Researcher: The target is a DUF503 domain-containing protein from Myxococcia, possibly a single domain of it. Its site combines a helical face with neighbouring strands, and the binder is a nanobody.

Target sequence: MVVGVVKLRFALPGCASLKDKRRALRSLLDRARSRFTVAVGEVGALEDPASAELGLATVGNDRRVVNAALDQVVSFLDSGGEAVLTERTLEILNL

Starting nanobody: QVQLQESGGGLVQPGGSLRLSCSASGSTSSIYIMGWYRQALGKQRELVANIFSGGIKDYIDSVKGRFTISRDNAKNMVYLQMNSLKPEDTAVYFCNADTSRNGVSTDEDQYWGQGTQVTVSS

In silico complex, binder last:
């Protein structure tokens, strides 16, 4: 069993308040969840209106397939222009 | 439709460093994954590192912290910086390109270089 996890940090240059951030992240996360079966959620920087930490996780039977699934979600999250990816950290667990 | 050419192999002492390079040509826009594999004498070819077009990098445990994969899309190059080399890193290193978007590959999705020998001995 292969488990893949990614932690991402984004800059949110268009967000001036936590209300702006909450609205932007809700929209982005809802679209990601509707398109992918990878689990996504906000996991840090909760009180910073200018950045977000997101977590991704998925499971499979093949390391390459798990990596590709996570990479596609990363590309989707970084494609909109309103959130700029600044950091990514991957961990693959073989259980 | 994709051709790969490796360079940078050689003989080095334990603790030394080498940088492998791989040049991709042909239908390079179809490449989703680039990577390095190695094959030691009498063993099967094994993954060393992959880099995905979305920027995810994946390493086998035995090379984490010592090897770094990187990709220059403008030059169609992939690199493997190998530091703190050990005798067990001795192998023929192969560049790999893969056009599969979901990671489920057939033989027609994968392209291989000819390999470059890396030898780590005192």

Modeller: Every structure and binding effect described here comes from computational prediction, not from experiment. Numbering runs sequentially along each chain, without an antibody scheme. The site's helical part spans target Arg63 to Val74, and its strands contribute Val6, Arg88 and Leu90 to Ile92.

Researcher: In the starting baseline, CDR1 Tyr32 rests on target Ala68 and hydrogen-bonds to Asp71, while CDR3 Val104 grazes target Val65. What happens to affinity with Y32R and V104Q?

Modeller: Predicted affinity falls sharply, and no reliable binding mode emerges. Losing the tyrosine's contacts may be responsible, but the two edits cannot be separated. The baseline stays.

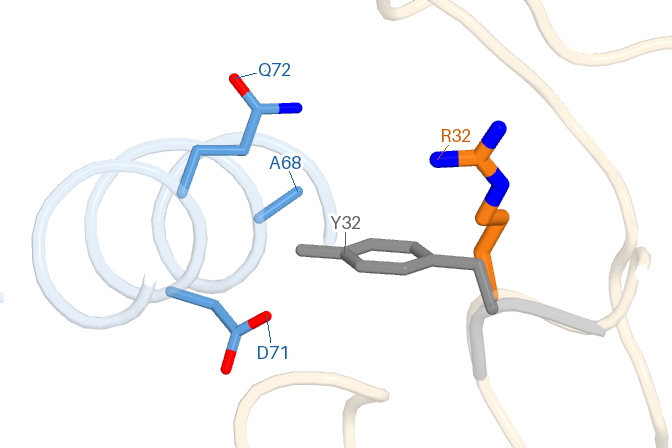
Y32R is overlaid on the baseline pose near target Ala68, Asp71 and Gln72, with the old side chain gray, the new one orange and target residues blue. Here and below, any dashes link polar atoms that lie close in one sampled model; a bond that most other predictions lack is treated as absent in the text.

Researcher: In CDR2, Ser53 brushes target Asp71. Binder Ile56 lies against target Leu70, Asp71, Val74 and Leu90, its backbone hydrogen-bonded to Asp71. Is the S53N, I56L candidate predicted to bind more strongly?

Modeller: Yes, it is, and it becomes the baseline. Binder Asn53 only skims target Asp71 and Ser75. Leu56 keeps the backbone bond and trades target Leu90 for Val6 and Arg88. Leucine's branching may better suit this largely hydrophobic patch, though either edit could contribute.

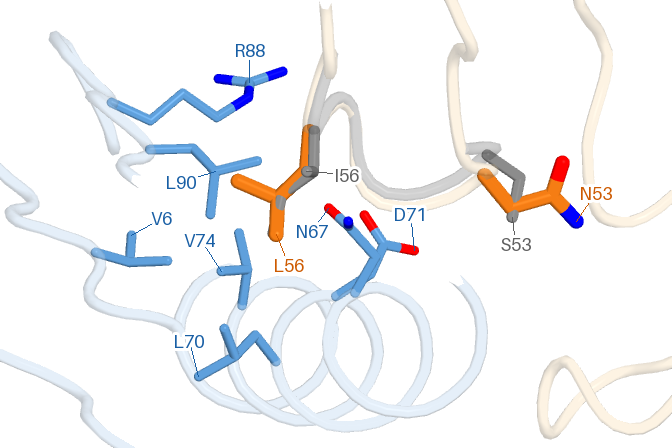
I56L and S53N are shown with target residues including Val6, Leu70, Asp71 and Arg88.

Researcher: Binder Ile33 leans on target Arg64, and the backbone of binder Gly54 hydrogen-bonds to target Asp71. Does a candidate with I33T and G54N gain or lose affinity?

Modeller: It loses a great deal of predicted affinity and cannot be placed with confidence, so neither edit stays. Threonine offers less hydrophobic surface, and asparagine may disturb a turn suited to glycine.

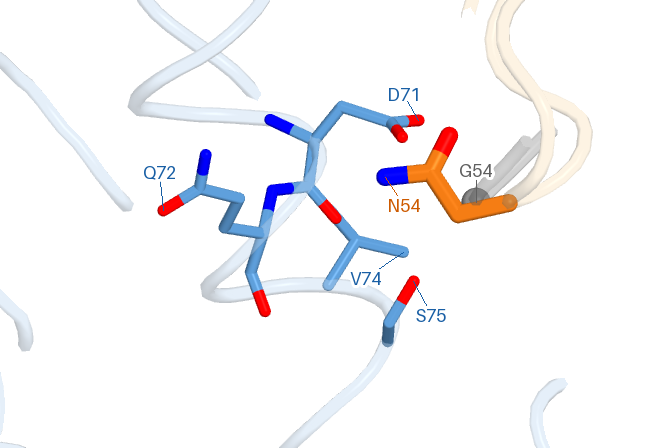
G54N is overlaid on the baseline pose near target Asp71, Gln72, Val74 and Ser75.

Researcher: CDR2 Phe52 covers target Asn67, Ala68 and Asp71, and CDR3 Asn96 hydrogen-bonds to target Arg64. Is binding enhanced by F52S with N96L?

Modeller: Yes, predicted binding is enhanced, and both edits carry forward. Ser52 hydrogen-bonds to target Asp71, while Leu96 and binder Tyr37 press against target Arg64. Binder Ile33 now reaches target Asn67 and Ala68, perhaps using room the ring vacates. These gains seem to outweigh losing the backbone bonds from binder Gly55 and Leu56 to Asp71, and Leu56's contact with target Val74.

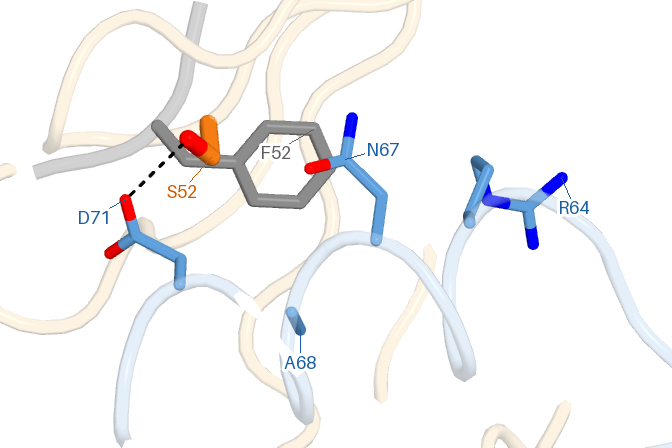
F52S is shown with target Arg64, Asn67, Ala68 and Asp71.

Researcher: CDR2 Lys57 hardly reaches target Leu90. True or false: K57Y weakens binding.

Modeller: True, it is predicted to be weaker, so lysine stays. The tyrosine only grazes target Asn67 and Leu90, and binder Tyr37 loses its packing against target Arg64, which suggests an indirect cost.

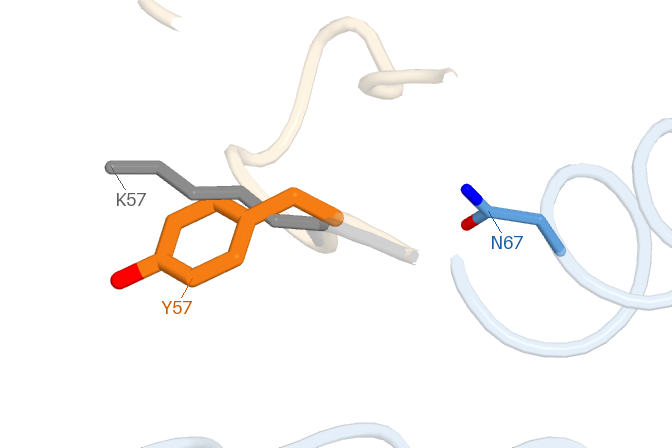
K57Y is shown beside target Asn67.

Researcher: CDR2 Ile51 has marginal contact with target Asn67. What does I51V do to affinity?

Modeller: Nothing meaningful; computed affinity holds steady, and the baseline stands. Valine is equally peripheral. Binder Tyr37 again loses its packing on target Arg64, so that loss alone probably does not explain K57Y.

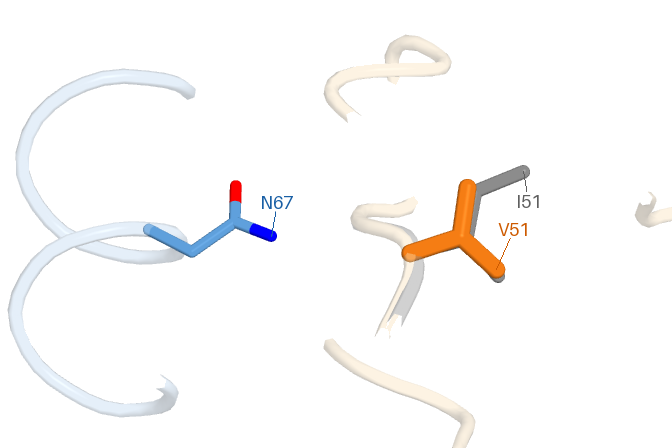
I51V is shown beside target Asn67.

Researcher: Binder Gly54 now makes backbone hydrogen bonds to target Asp71 and Arg88. CDR2 Asp58 forms a salt bridge with target Arg63 and rests on Ile92. What happens with G54L and D58E?

Modeller: Modelled affinity falls steeply, leaving no dependable pose, and both are dropped. Leucine could strain the turn, or glutamate could misalign the salt bridge.

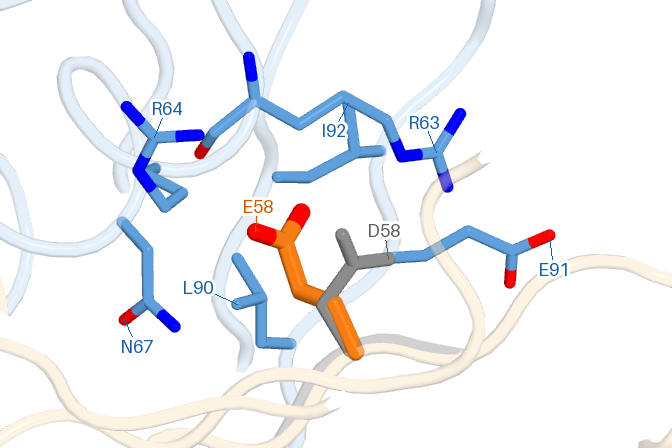
D58E is overlaid on the baseline pose near target residues including Arg63, Asn67 and Ile92.

Researcher: Is D58E alone, changing only that partner of target Arg63, predicted to bind more strongly?

Modeller: No, it is predicted to bind far more weakly, again without a trustworthy pose. Aspartate stays. The charge is unchanged, so the extra methylene probably puts the carboxylate in the wrong place. This edit could account for the previous result by itself.

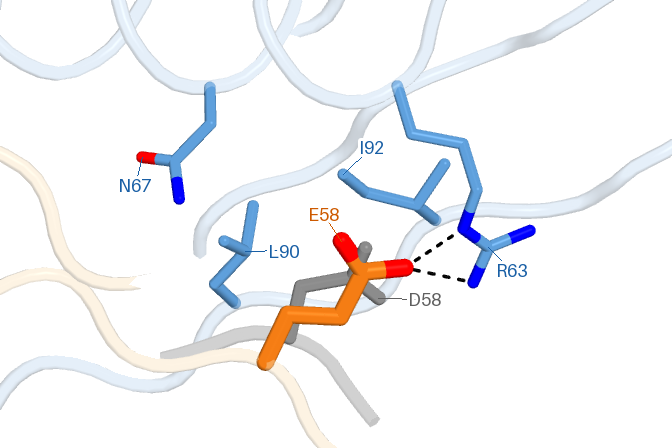
D58E is shown with target Arg63, Asn67, Leu90 and Ile92.

Researcher: CDR3 Arg101 only skims target Gln72 in this baseline. Does R101T gain or lose affinity?

Modeller: Neither; predicted affinity is conserved, and the edit is not kept. Thr101 hydrogen-bonds to target Gln72 through its backbone, which may be why the side chain matters little.

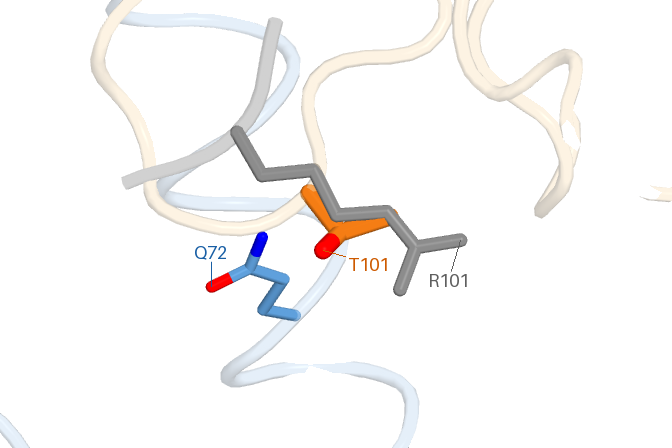
R101T is shown beside target Gln72.

Researcher: CDR2 Asn50 lies against target Arg64 and hydrogen-bonds to Asn67, while binder Ser52 bonds to target Asp71. Is binding enhanced by N50D with S52Y?

Modeller: No, it is greatly diminished in the prediction, with no convincing complex, so the baseline holds. Aspartate lacks the amide's hydrogen-bond donor, and tyrosine is unlikely to reproduce serine's short bond. Either could matter.

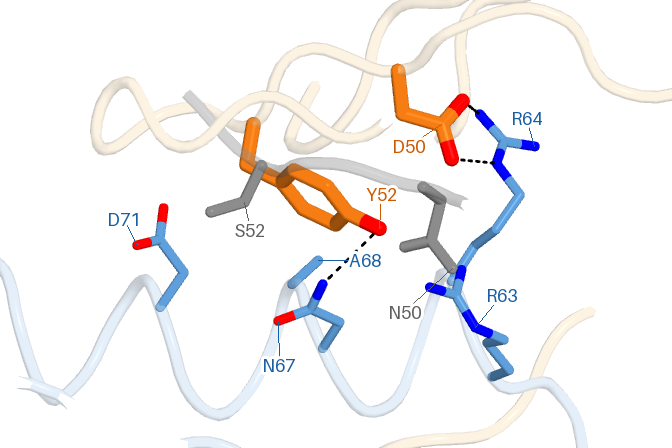
S52Y and N50D are shown with target Arg63, Arg64, Asn67, Ala68 and Asp71.

Researcher: Binder Leu56 nestles among target Leu70, Asp71, Arg88 and Leu90, with a backbone bond to Asn67. CDR3 Gly103 brushes target Val65. True or false: L56Y with G103I weakens binding.

Modeller: True, predicted binding becomes much weaker and the pose uncertain, so neither is kept. Tyrosine may be too large for that patch, or isoleucine may distort CDR3.

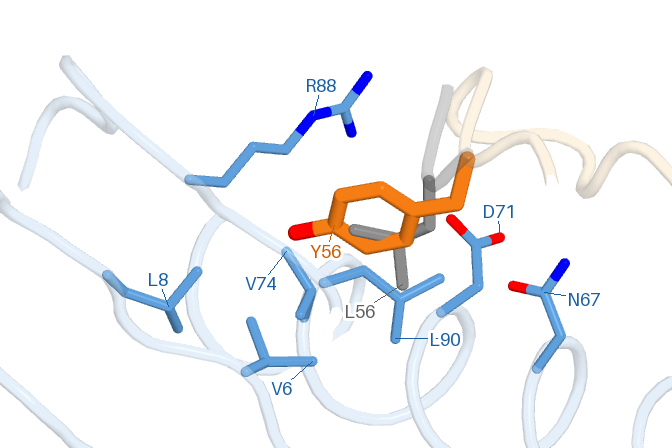
L56Y is shown with target residues including Val6, Asp71, Arg88 and Leu90.

Researcher: CDR3 Asp98 forms a salt bridge with target Arg64, and binder Asn50 contacts target Arg64 and Asn67. What do N50Q and D98S do to affinity?

Modeller: They lower predicted affinity greatly and are discarded. Gln50 lies against target Arg63 and Arg64, bonding to Arg63's backbone instead of Asn67. Ser98 scarcely reaches Arg64. Binder Gln110 picks up that arginine, but its neutral contacts probably cannot replace the lost salt bridge and Asn67 bond.

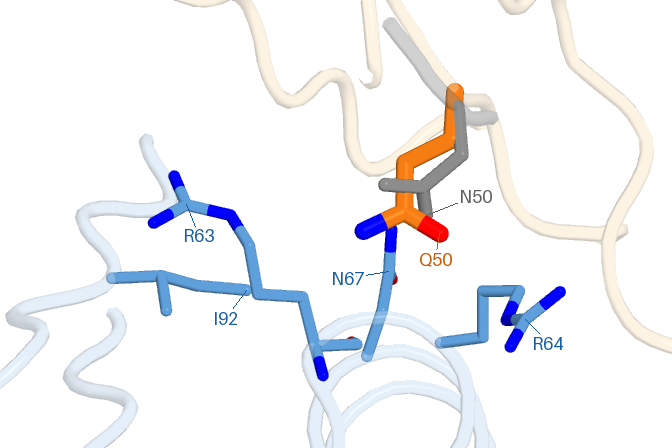
N50Q is shown with target Arg63, Arg64, Asn67 and Ile92.

Researcher: Binder Asp58 touches target Ile92 as well as pairing with Arg63. What happens to affinity with D58L?

Modeller: Computed affinity falls sharply, with no reliable placement, and aspartate remains. Leucine is similarly branched but uncharged. Together with D58E, this suggests the position needs both negative charge and short reach.

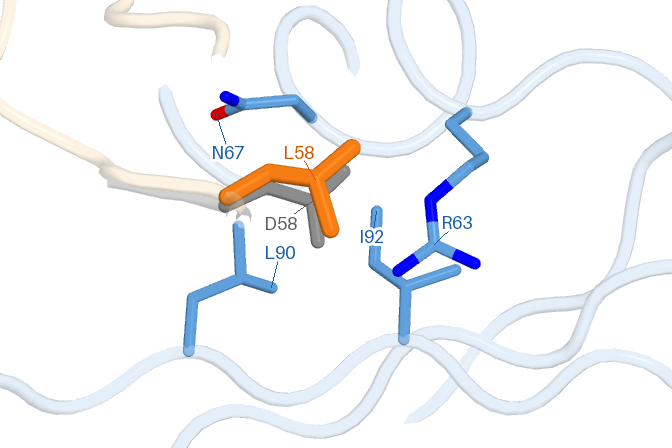
D58L is overlaid on the baseline pose near target Arg63, Asn67, Leu90 and Ile92.

Researcher: Binder Asn53 makes only glancing contact with target Asp71. Is N53P predicted to bind more strongly?

Modeller: Yes, it is, and it becomes the baseline. Pro53 touches Asp71 just as lightly, so contacts do not explain the gain. Proline restricts the backbone and may hold CDR2 in a suitable shape.

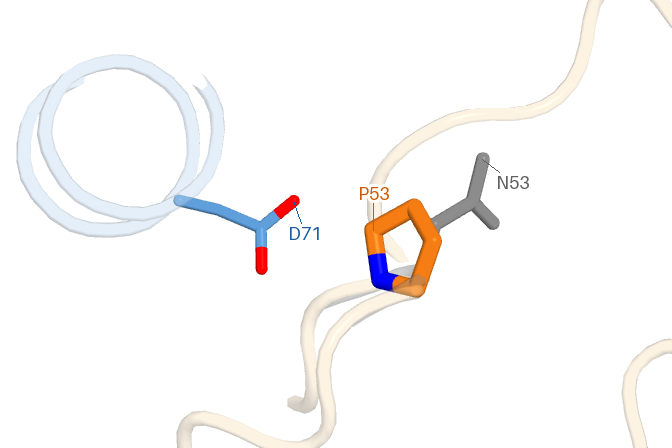
N53P is shown beside target Asp71.

Researcher: Binder Ile33 sits against target Arg64, Asn67 and Ala68. Does I33L gain or lose affinity?

Modeller: It loses predicted affinity, so isoleucine stays. Leucine meets the same residues, leaving the cause unclear; isoleucine's branch near the backbone may fit the helix more snugly.

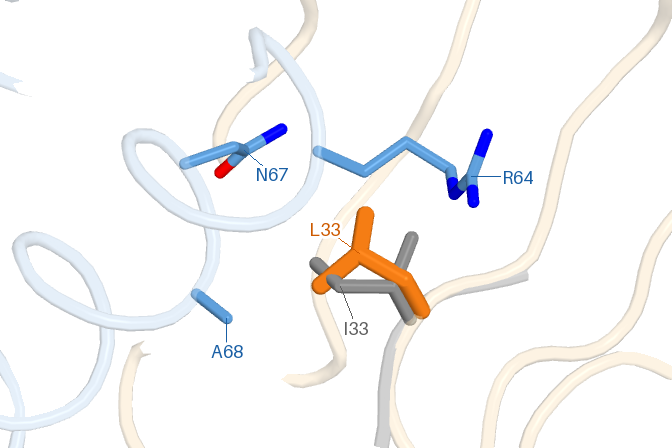
I33L is shown with target Arg64, Asn67 and Ala68.

Researcher: CDR2 Tyr59 bonds through its backbone to target Arg63, and binder Leu96 rests on target Arg64. Is binding enhanced by Y59F with L96H?

Modeller: No, modelled binding is diminished, and the baseline stands. Both positions keep their contacts. Binder Asp98 gains packing against target Arg64, but binder Tyr37 and Asn50 lose theirs. The more polar histidine may unsettle this cluster, though the missing tyrosine hydroxyl could also count.

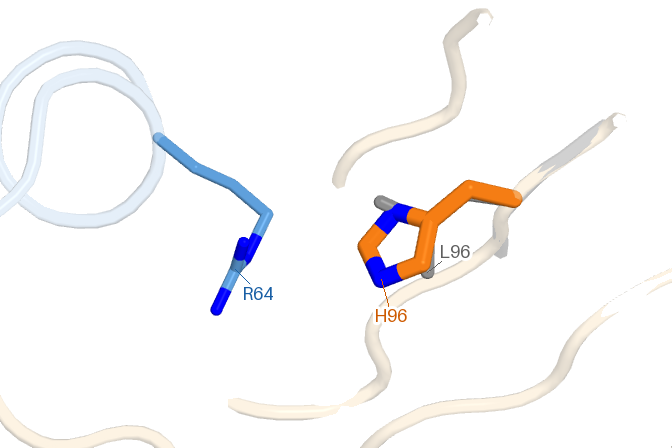
L96H is shown beside target Arg64.

Researcher: Binder Ser52 hydrogen-bonds to target Asp71, and binder Asp58 pairs with target Arg63. True or false: S52T with D58E weakens binding.

Modeller: True, it is predicted to be far weaker, with no credible pose, and both edits are dropped. D58E is already very damaging alone, so this says little about threonine.

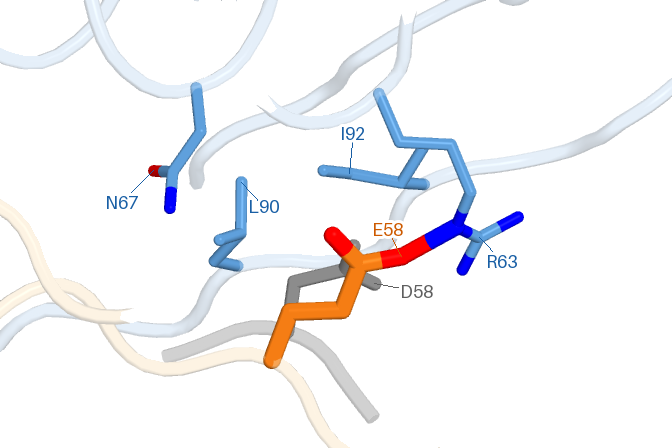
D58E is shown with target Arg63, Asn67, Leu90 and Ile92.

Researcher: What does S52Y alone do to affinity, replacing the serine that bonds to target Asp71?

Modeller: It lowers predicted affinity greatly and leaves the pose unresolved, so serine stays. The starting design accommodates phenylalanine here, so rings are not simply excluded. The rearranged interface may no longer have room for one, or tyrosine's hydroxyl may clash.

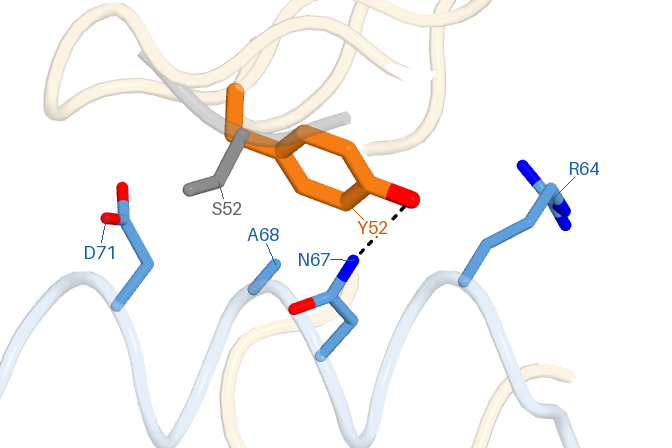
S52Y is shown with target Arg64, Asn67, Ala68 and Asp71.

Researcher: The backbone of binder Gly54 bonds to target Asp71 and Arg88, while CDR3 Ser100 grazes target Ala68. What happens with G54P and S100Y?

Modeller: Expected affinity falls steeply, no binding mode is convincing, and neither is kept. Proline lacks the backbone NH that could donate to Asp71, although the bulky Tyr100 might also interfere.

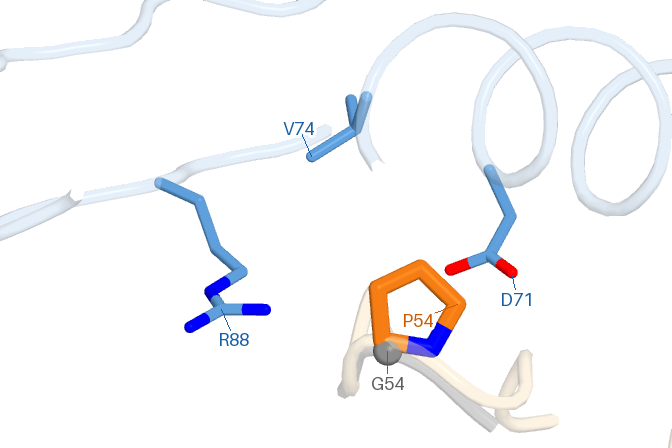
G54P is overlaid on the baseline pose near target Asp71, Val74 and Arg88.

Researcher: Which design is best overall?

Modeller: The one carrying F52S, S53P, I56L and N96L relative to the start. It is predicted to bind far better than the starting nanobody, with a confidently modelled interface.

Its sequence: QVQLQESGGGLVQPGGSLRLSCSASGSTSSIYIMGWYRQALGKQRELVANISPGGLKDYIDSVKGRFTISRDNAKNMVYLQMNSLKPEDTAVYFCLADTSRNGVSTDEDQYWGQGTQVTVSS

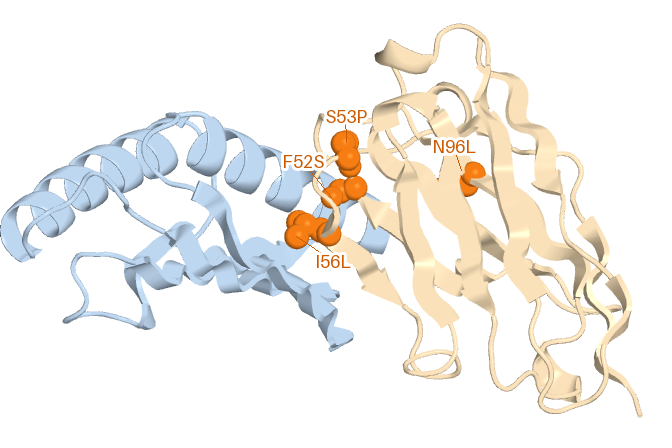
The whole final complex shows the target in pale blue and the binder in pale orange, with side chains that differ from the start as orange spheres.

Researcher: What does this target want from a binder?

Modeller: The predictions favor an aspartate facing each of the site's helical arginines: binder Asp58 for target Arg63, and binder Asp98 for target Arg64. The evidence is firmest at 58, where single edits isolate the effect. Binder Ile33, Tyr37, Asn50 and Leu96 pack around Arg64, with Asn50 also hydrogen-bonding to target Asn67.

Around target Asp71, they favor hydrogen bonds from binder Tyr32, a small polar Ser52 and the Gly54 backbone, with proline at 53. Binder Leu56 supplies an aliphatic side chain for the patch formed by target Val6, Leu70 and Leu90.

In the binder, the predictions argue against glutamate or leucine at 58, tyrosine at 52 or 57, and leucine at 33. Replacing Tyr32, Asn50, Gly54 or Asp98 also looks risky, as does tyrosine at 56 or histidine at 96, though that evidence comes only from paired edits. The peripheral I51V and R101T are tolerated but bring no predicted gain.